Nanobody binding to a bacterial Nif11 domain-containing protein

The target is a Nif11 domain-containing protein from bacteria, and its sequence, possibly a single domain, is: MRSAEVFVFKSILHLMKEDLKEEMLKKAKDGKLSCAEARQLAESLGLPYKEVGAAADELGIKIKDCQLGCF

The starting binder is a 122-residue nanobody: EVQLVESGGGVVQPGGSLRLSCAASGFTVSYGLMYWYRQAAGIERELIASIIFNGRTYYADSVKGRFTISRDNSENTMYLQMNSLRAEDTGLYYCVKDTFETFDPDTASEVWGQGTLVTVSS

Predicted starting complex, target first:
Amino acid sequence: MRSAEVFVFKSILHLMKEDLKEEMLKKAKDGKLSCAEARQLAESLGLPYKEVGAAADELGIKIKDCQLGCF
Amino acid sequence: EVQLVESGGGVVQPGGSLRLSCAASGFTVSYGLMYWYRQAAGIERELIASIIFNGRTYYADSVKGRFTISRDNSENTMYLQMNSLRAEDTGLYYCVKDTFETFDPDTASEVWGQGTLVTVSS
């Protein structure tokens, strides 16, 4: 990947992260989001689970109701 | 398996219009990040348009106001509407799907179509 393209991609990825945070805030209730809801959000948007989890941490959103099936 | 097939290229006069299609299979077209590149002979590839999961778009200054990226989830297809075409728009146009593990370009893995040729000449 060329240097100029890396700069553009970083900008796009930053916008994607900010947009993900907005979607999470819309779905969270009282600062909480269930594990199932977080996984469904990641899957419906085609985004990595790691990034949804990281966005929740950055926003201070608690991920609740994690089942043993999360492992 | 993830596959991308471009179509819609052809020969068009300056000032004309073309609509390119990128049929996706193996993933949903609204997922993550998709974009269009173009390459003219002897020139580096240029990222010209992109669209992300919520519909937000980016356009290079060279095409802004003339090209529109869009998608149709029912057809699982991304489009590039090209208006007011100029000779310098001549080139091979590729659609690309970016896959990544994190929001870090270093983890990106790209799937490319084979390209569709656009020739703008009188």

The site is mostly helical. The target's Phe9, Ile12, Leu13, Met16, Leu20, Leu45 and Leu47 form a hydrophobic surface, accompanied by the acidic Glu5, Asp19 and Glu51. The nanobody meets it with its three binding loops, CDR1 to CDR3, and part of its framework. Numbering is sequential along each chain, not by an antibody scheme. All structures and binding effects here are predictions, and nothing has been measured.

Trial 1 makes the CDR3 change A108I, and predicted binding is about the same. The binder's Ala108 has no lasting contact, whereas isoleucine reaches the target's Phe9. Contacts lost elsewhere, with the target's Ser44 and Leu13, may offset this. The starting design remains the current lead.

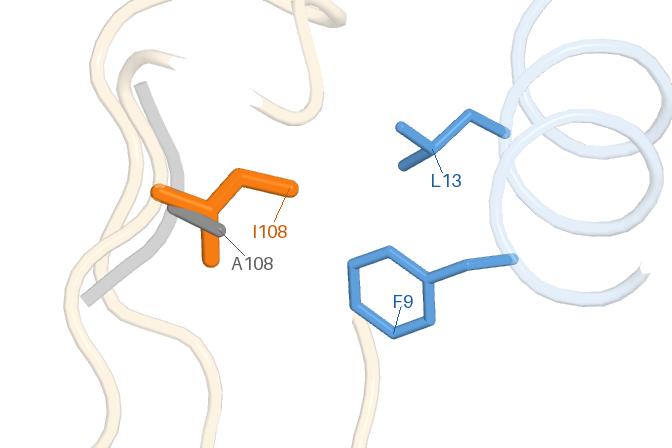
A108I near the target's Phe9 and Leu13, with the old side chain gray, the new one orange and target residues blue. Only one of the repeated predictions is pictured each time, with dashes for its possible hydrogen bonds; the text goes by what most predictions agree on, which may be fewer bonds.

Trial 2 combines S30F in CDR1 with S50R and R56Y in CDR2, and is predicted to destabilize the complex greatly. Both serines only graze the target, but the binder's Arg56 forms a salt bridge with the target's Asp19, which tyrosine cannot keep. The variant has no reliable placement, and no single change can be blamed.

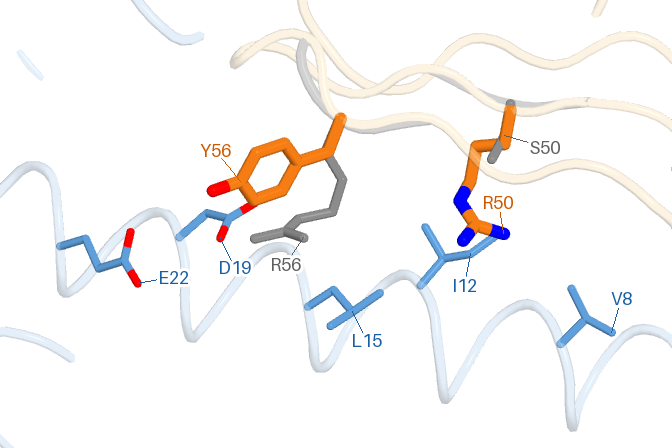
R56Y and S50R overlaid on the earlier pose, near the target's Ile12, Leu15 and Asp19.

Trial 3, with S30L and Y31F in CDR1 and D104L in CDR3, is far inferior by the score. Of the original residues, only Tyr31 makes substantial contact, lying against the target's Ser44, Leu45 and Gly46. Each change removes a polar group, but without a dependable pose the cause stays open.

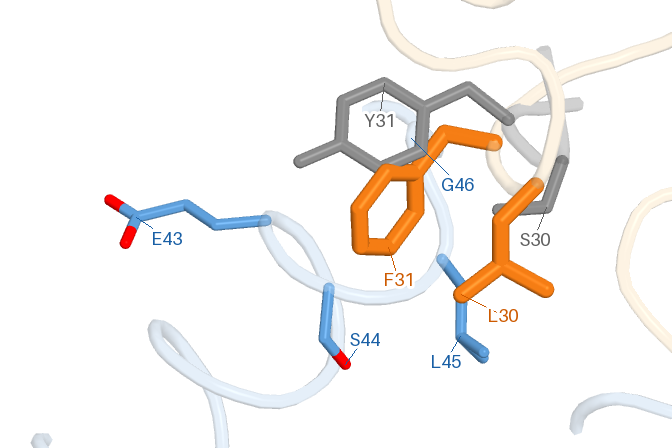
Y31F and S30L overlaid on the earlier pose, beside the target's Ser44, Leu45 and Gly46.

In trial 4, the CDR1 change L33M is predicted to diminish binding. The binder's Leu33 nestles among the target's Phe9, Ile12 and Met16. Methionine is also hydrophobic, so leucine's branched shape may matter, although the new contacts are uncertain.

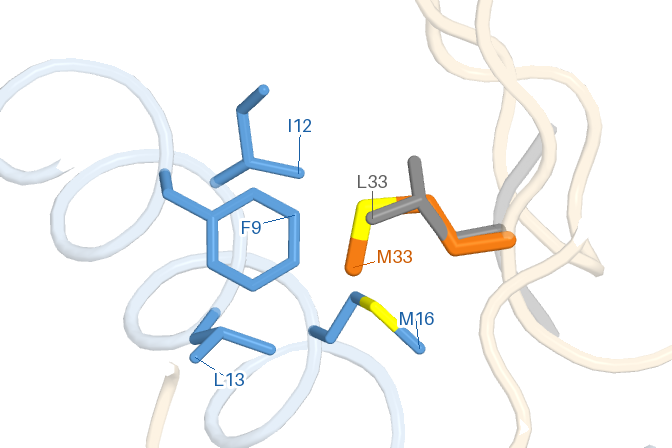
L33M among the target's Phe9, Ile12 and Met16.

Trial 5 introduces I52L in CDR2, and the variant is predicted to bind more weakly. The binder's Ile52 rests on the target's Met16. Moving the side chain's branch point may spoil that fit, but the modelled pose is too doubtful to tell.

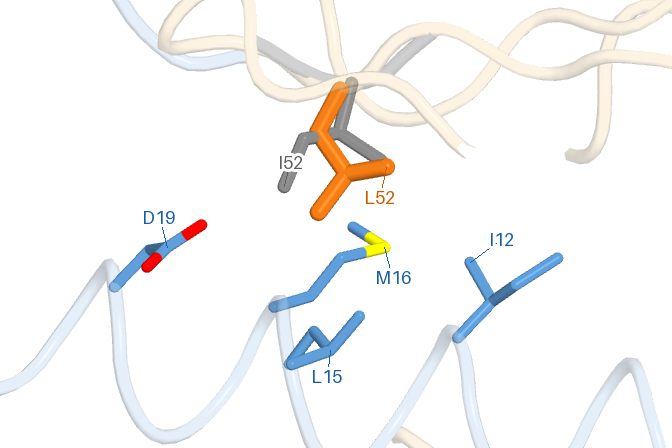
I52L near the target's Leu15 and Met16.

Trial 6 tests Y31T in CDR1, which is predicted to stabilize the complex. Threonine keeps tyrosine's contacts with the target's Leu45 and Gly46 and gives up Ser44. The ring appears unnecessary, though the contacts do not explain the gain. This variant becomes the current lead.

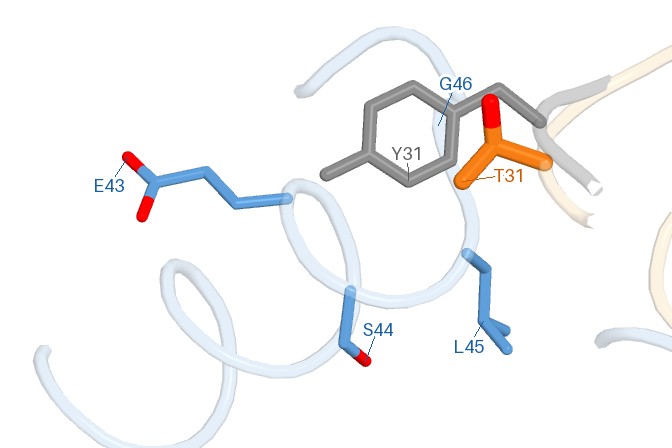
Y31T beside the target's Ser44, Leu45 and Gly46.

With F100Y in CDR3, trial 7 is inferior by the score. The binder's Phe100 touches the target's Leu13, Met16 and Pro48, while tyrosine retains only Met16. The added hydroxyl probably suits these nonpolar surroundings poorly.

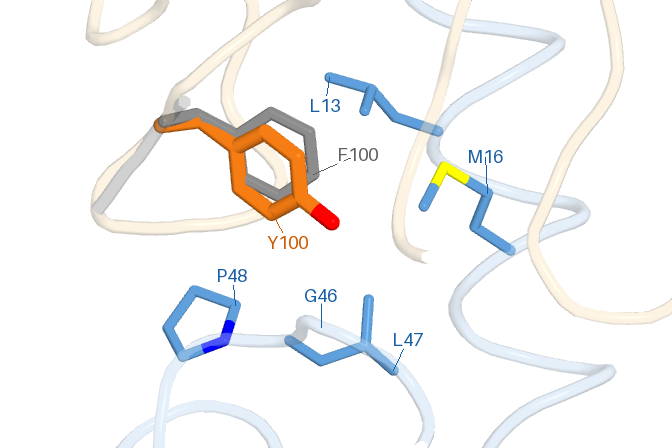
F100Y near the target's Leu13, Met16 and Pro48.

Trial 8 makes T31M in CDR1 and leaves predicted binding essentially unchanged. Methionine meets the target's Leu45 and Gly46 just as threonine does, suggesting that neither small size nor a hydroxyl is required. The current lead keeps Thr31.

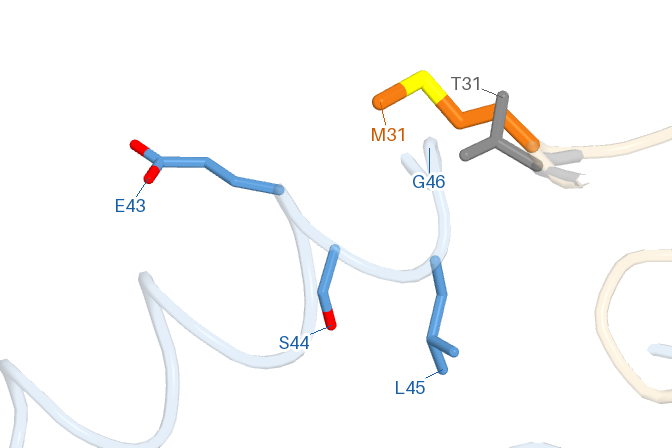
T31M beside the target's Leu45 and Gly46.

In trial 9, D98A in CDR3 is predicted to boost binding. Both aspartate and alanine touch the target's Phe9, but alanine presumably avoids the cost of shielding a charge from water against that ring. The binder's framework Arg45 also gains packing and a salt bridge with the target's Glu5. D98A joins Y31T in the current lead.

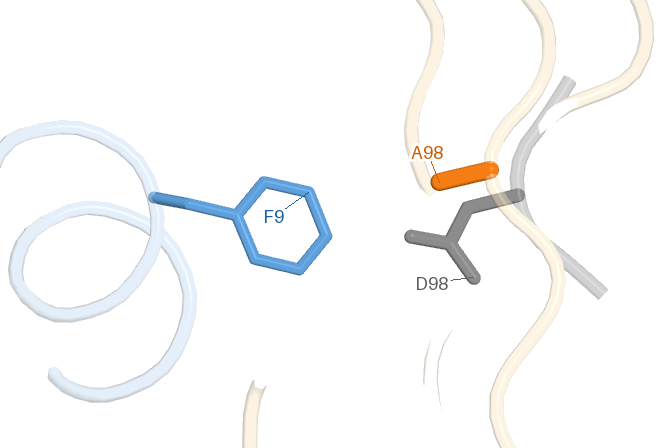
D98A next to the target's Phe9.

Trial 10 brings together R56Y and Y58E in CDR2 and E110F in CDR3, and the variant is predicted to bind much more weakly. The binder's Tyr56 touches the target's Leu15 and Asp19 but loses the salt bridge, and its Glu58 gives up packing against the target's Val8. New contacts from the binder's Phe110 to the target's Met1 and Phe9 apparently do not compensate.

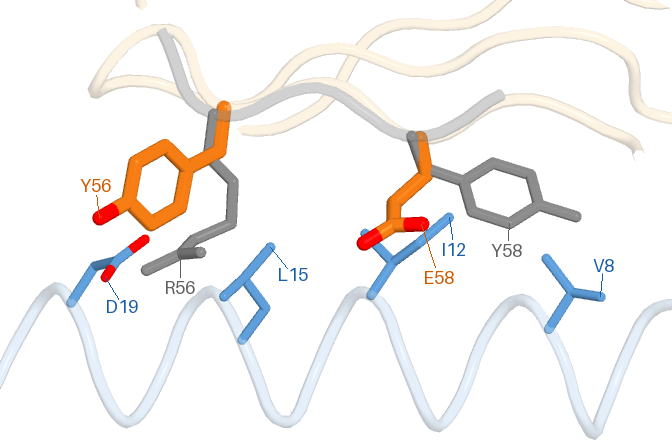
R56Y and Y58E near the target's Val8, Leu15 and Asp19.

Trial 11, F53Y in CDR2, is about level by the score. The binder's Phe53 lies against the target's Met16, Asp19, Leu20, Leu45 and Leu47. Tyrosine trades packing on Asp19 and Leu20 for hydrogen bonds to the target backbone at Met16 and Leu20, perhaps an even exchange. The current lead keeps phenylalanine.

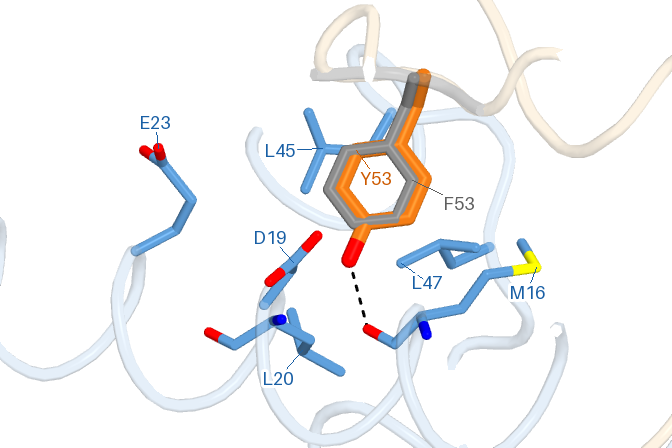
F53Y among the target's Met16, Leu20, Leu45 and Leu47.

Trial 12 joins F53Y to the CDR3 changes F103K and P105I, and is predicted to diminish binding sharply. In the current lead, Phe103 spans the target's Leu13, Met16, Lys17, Leu20, Leu47 and Glu51. Replacing that ring with a charged chain is a plausible cause, since F53Y alone is neutral. However, no trustworthy pose emerges, and F103K is not tested alone.

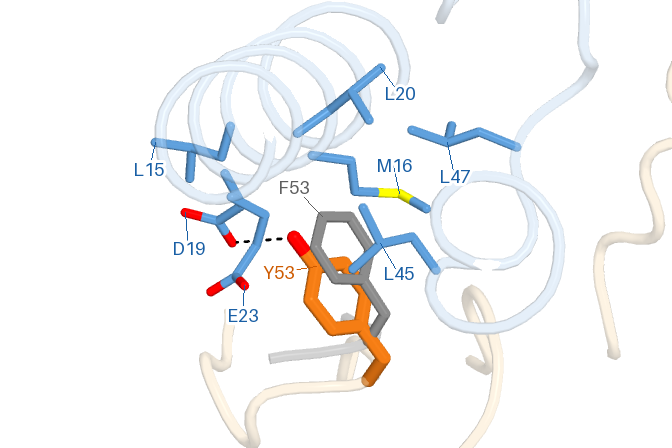
F53Y near the target's Met16, Asp19 and Leu20.

Trial 13 combines Y58G in CDR2 with P105I and A108I in CDR3, and the variant is predicted to bind more tightly. Glycine gives up tyrosine's contact with the target's Val8, while the binder's framework Leu47 gains the target's Phe9. The binder's Pro105 touches the target's Phe9, Lys10 and Leu13, whereas Ile105 covers Val6 and Phe9. Binder position 108, which touches the target's Phe9 before this change, now reaches Leu13. Elsewhere, the binder's Ala98 and Phe100 lose the target's Phe9 and Leu13, respectively. The isoleucines may cover this hydrophobic helix face better, but the credit belongs to the set, and all three changes enter the current lead.

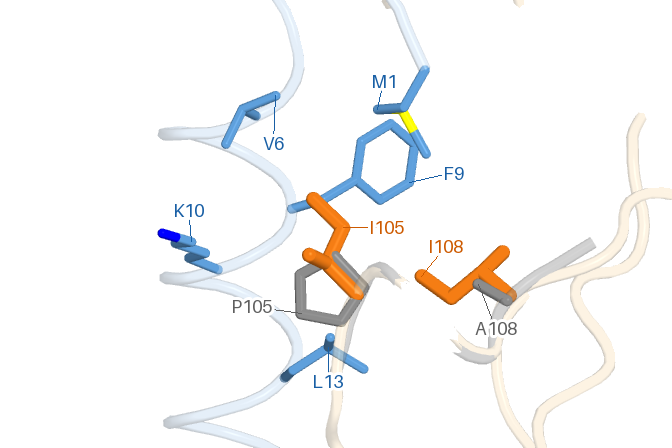
P105I and A108I along the target's Val6, Phe9 and Leu13.

In trial 14, L33H in CDR1 is predicted to destabilize the complex severely. Histidine puts a polar ring where leucine meets the target's Phe9, Ile12 and Met16. The variant cannot be placed reliably, but together with L33M it suggests that both shape and hydrophobicity matter here.

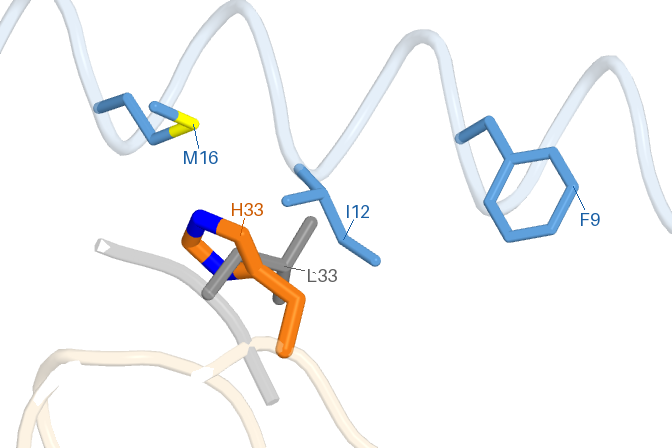
L33H among the target's Phe9, Ile12 and Met16.

Trial 15 makes D104L alone in CDR3 and is far inferior by the score. The binder's Asp104 only brushes the target's Leu13, and the variant's pose is unresolved, so contacts do not explain the loss. Aspartate may help hold the loop's shape.

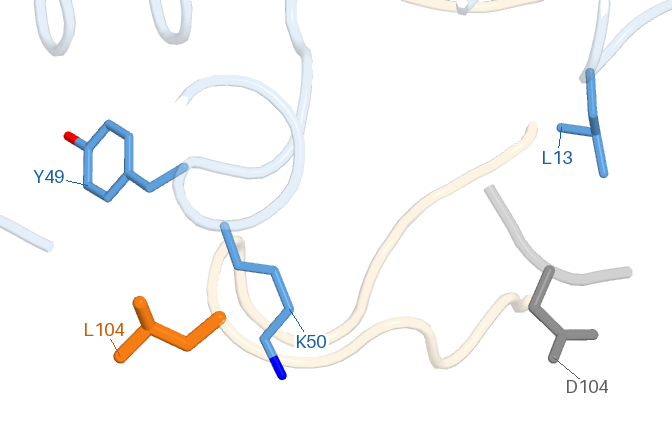
D104L overlaid on the earlier pose, near the target's Leu13, Tyr49 and Lys50.

Trial 16 changes one residue per loop, with G32S, F53L and F100N, and is predicted to diminish binding greatly. The binder's Gly32 makes a backbone hydrogen bond with the target's Leu45, and both phenylalanines press on the target's Met16 and Leu47. A side chain could strain that bond, and removing the rings probably thins the packing, though there is no dependable structure to check.

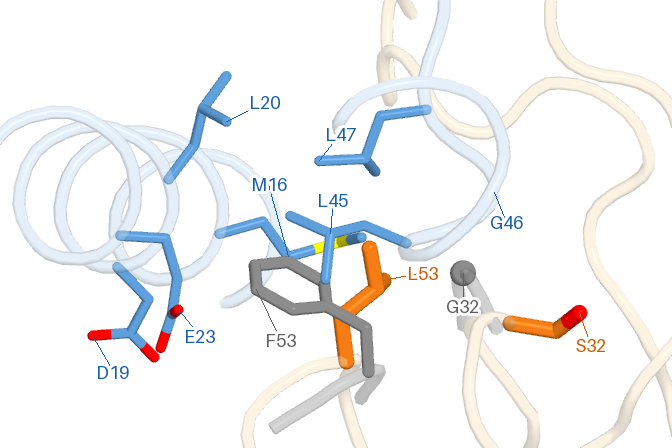
F53L and G32S overlaid on the earlier pose, near the target's Met16, Leu45 and Leu47.

Trial 17 carries G32E in CDR1 with S50E and I52L in CDR2, and is predicted to bind far more weakly. I52L is already unfavorable alone, and the glutamates would bring charge near the target's hydrophobic Leu45 and Ile12. The pose is uncertain, as is each change's share.

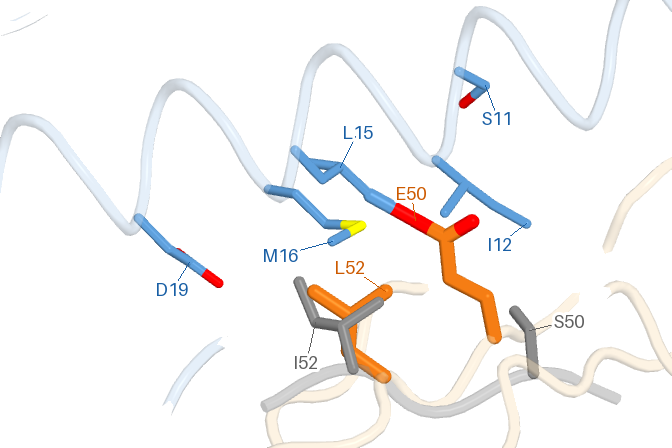
I52L and S50E near the target's Ile12, Leu15 and Met16.

Trial 18 combines T31S in CDR1 with I52L and F53Y in CDR2, and is predicted to destabilize the complex greatly. The binder's Ser31 loses threonine's packing, its Leu52 still meets the target's Met16, and its Tyr53 leaves the target's Leu20 and Leu47 and hydrogen-bonds to Asp19. The binder's Asn54 loses its own bond to Asp19, and Gly32 switches backbone partners from the target's Leu45 to Ser44. Three conservative changes together seem to shift both loops.

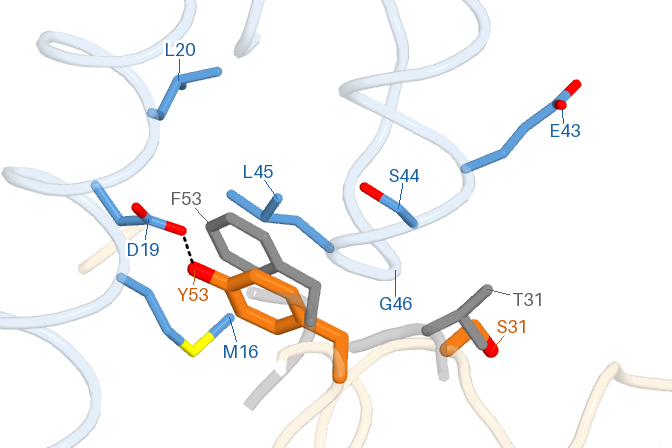
F53Y and T31S near the target's Asp19, Ser44 and Leu45.

The best design overall is that of trial 13, carrying Y31T, Y58G, D98A, P105I and A108I. Its interface is modelled with confidence, and it is predicted to bind far more tightly than the start. Its sequence is: EVQLVESGGGVVQPGGSLRLSCAASGFTVSTGLMYWYRQAAGIERELIASIIFNGRTGYADSVKGRFTISRDNSENTMYLQMNSLRAEDTGLYYCVKATFETFDIDTISEVWGQGTLVTVSS

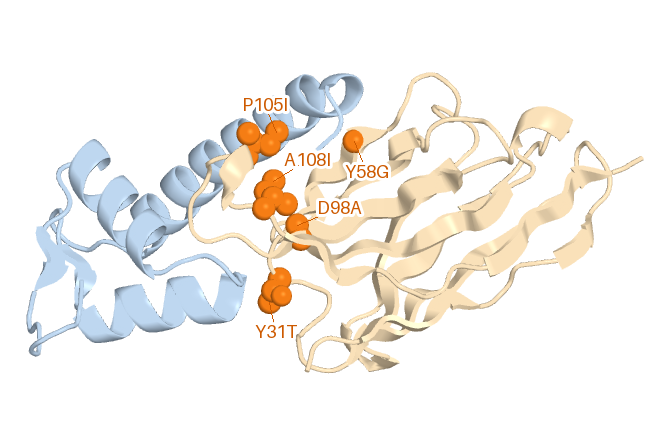
The final complex, with the target pale blue, the binder pale orange and side chains that differ from the start as orange spheres.

For this target, the predictions favor a closely fitted hydrophobic center. The binder's Leu33, Ile52, Phe53, Phe100 and Phe103 surround the target's Met16, with branched aliphatic chains at 33 and 52 and aromatic rings at the rest. Tyrosine is tolerated at 53 as a single change, but disfavored at 100. Near the target's Phe9 and Leu13, the predictions favor alanine at binder position 98, and isoleucines at 105 and 108 in combination with Gly58. Threonine or methionine serves at 31.

Around that center, the favored design pairs its Arg45 with the target's Glu5, and its Asn54 and Arg56 with the target's Asp19. Its Gly32 and Phe103 backbones hydrogen-bond to the target's Leu45 and Glu51, respectively. The predictions argue against polar or charged replacements in most of the center, against even similar side chains at binder positions 33 and 52, and against leucine in place of the binder's Asp104, however little that aspartate touches the target.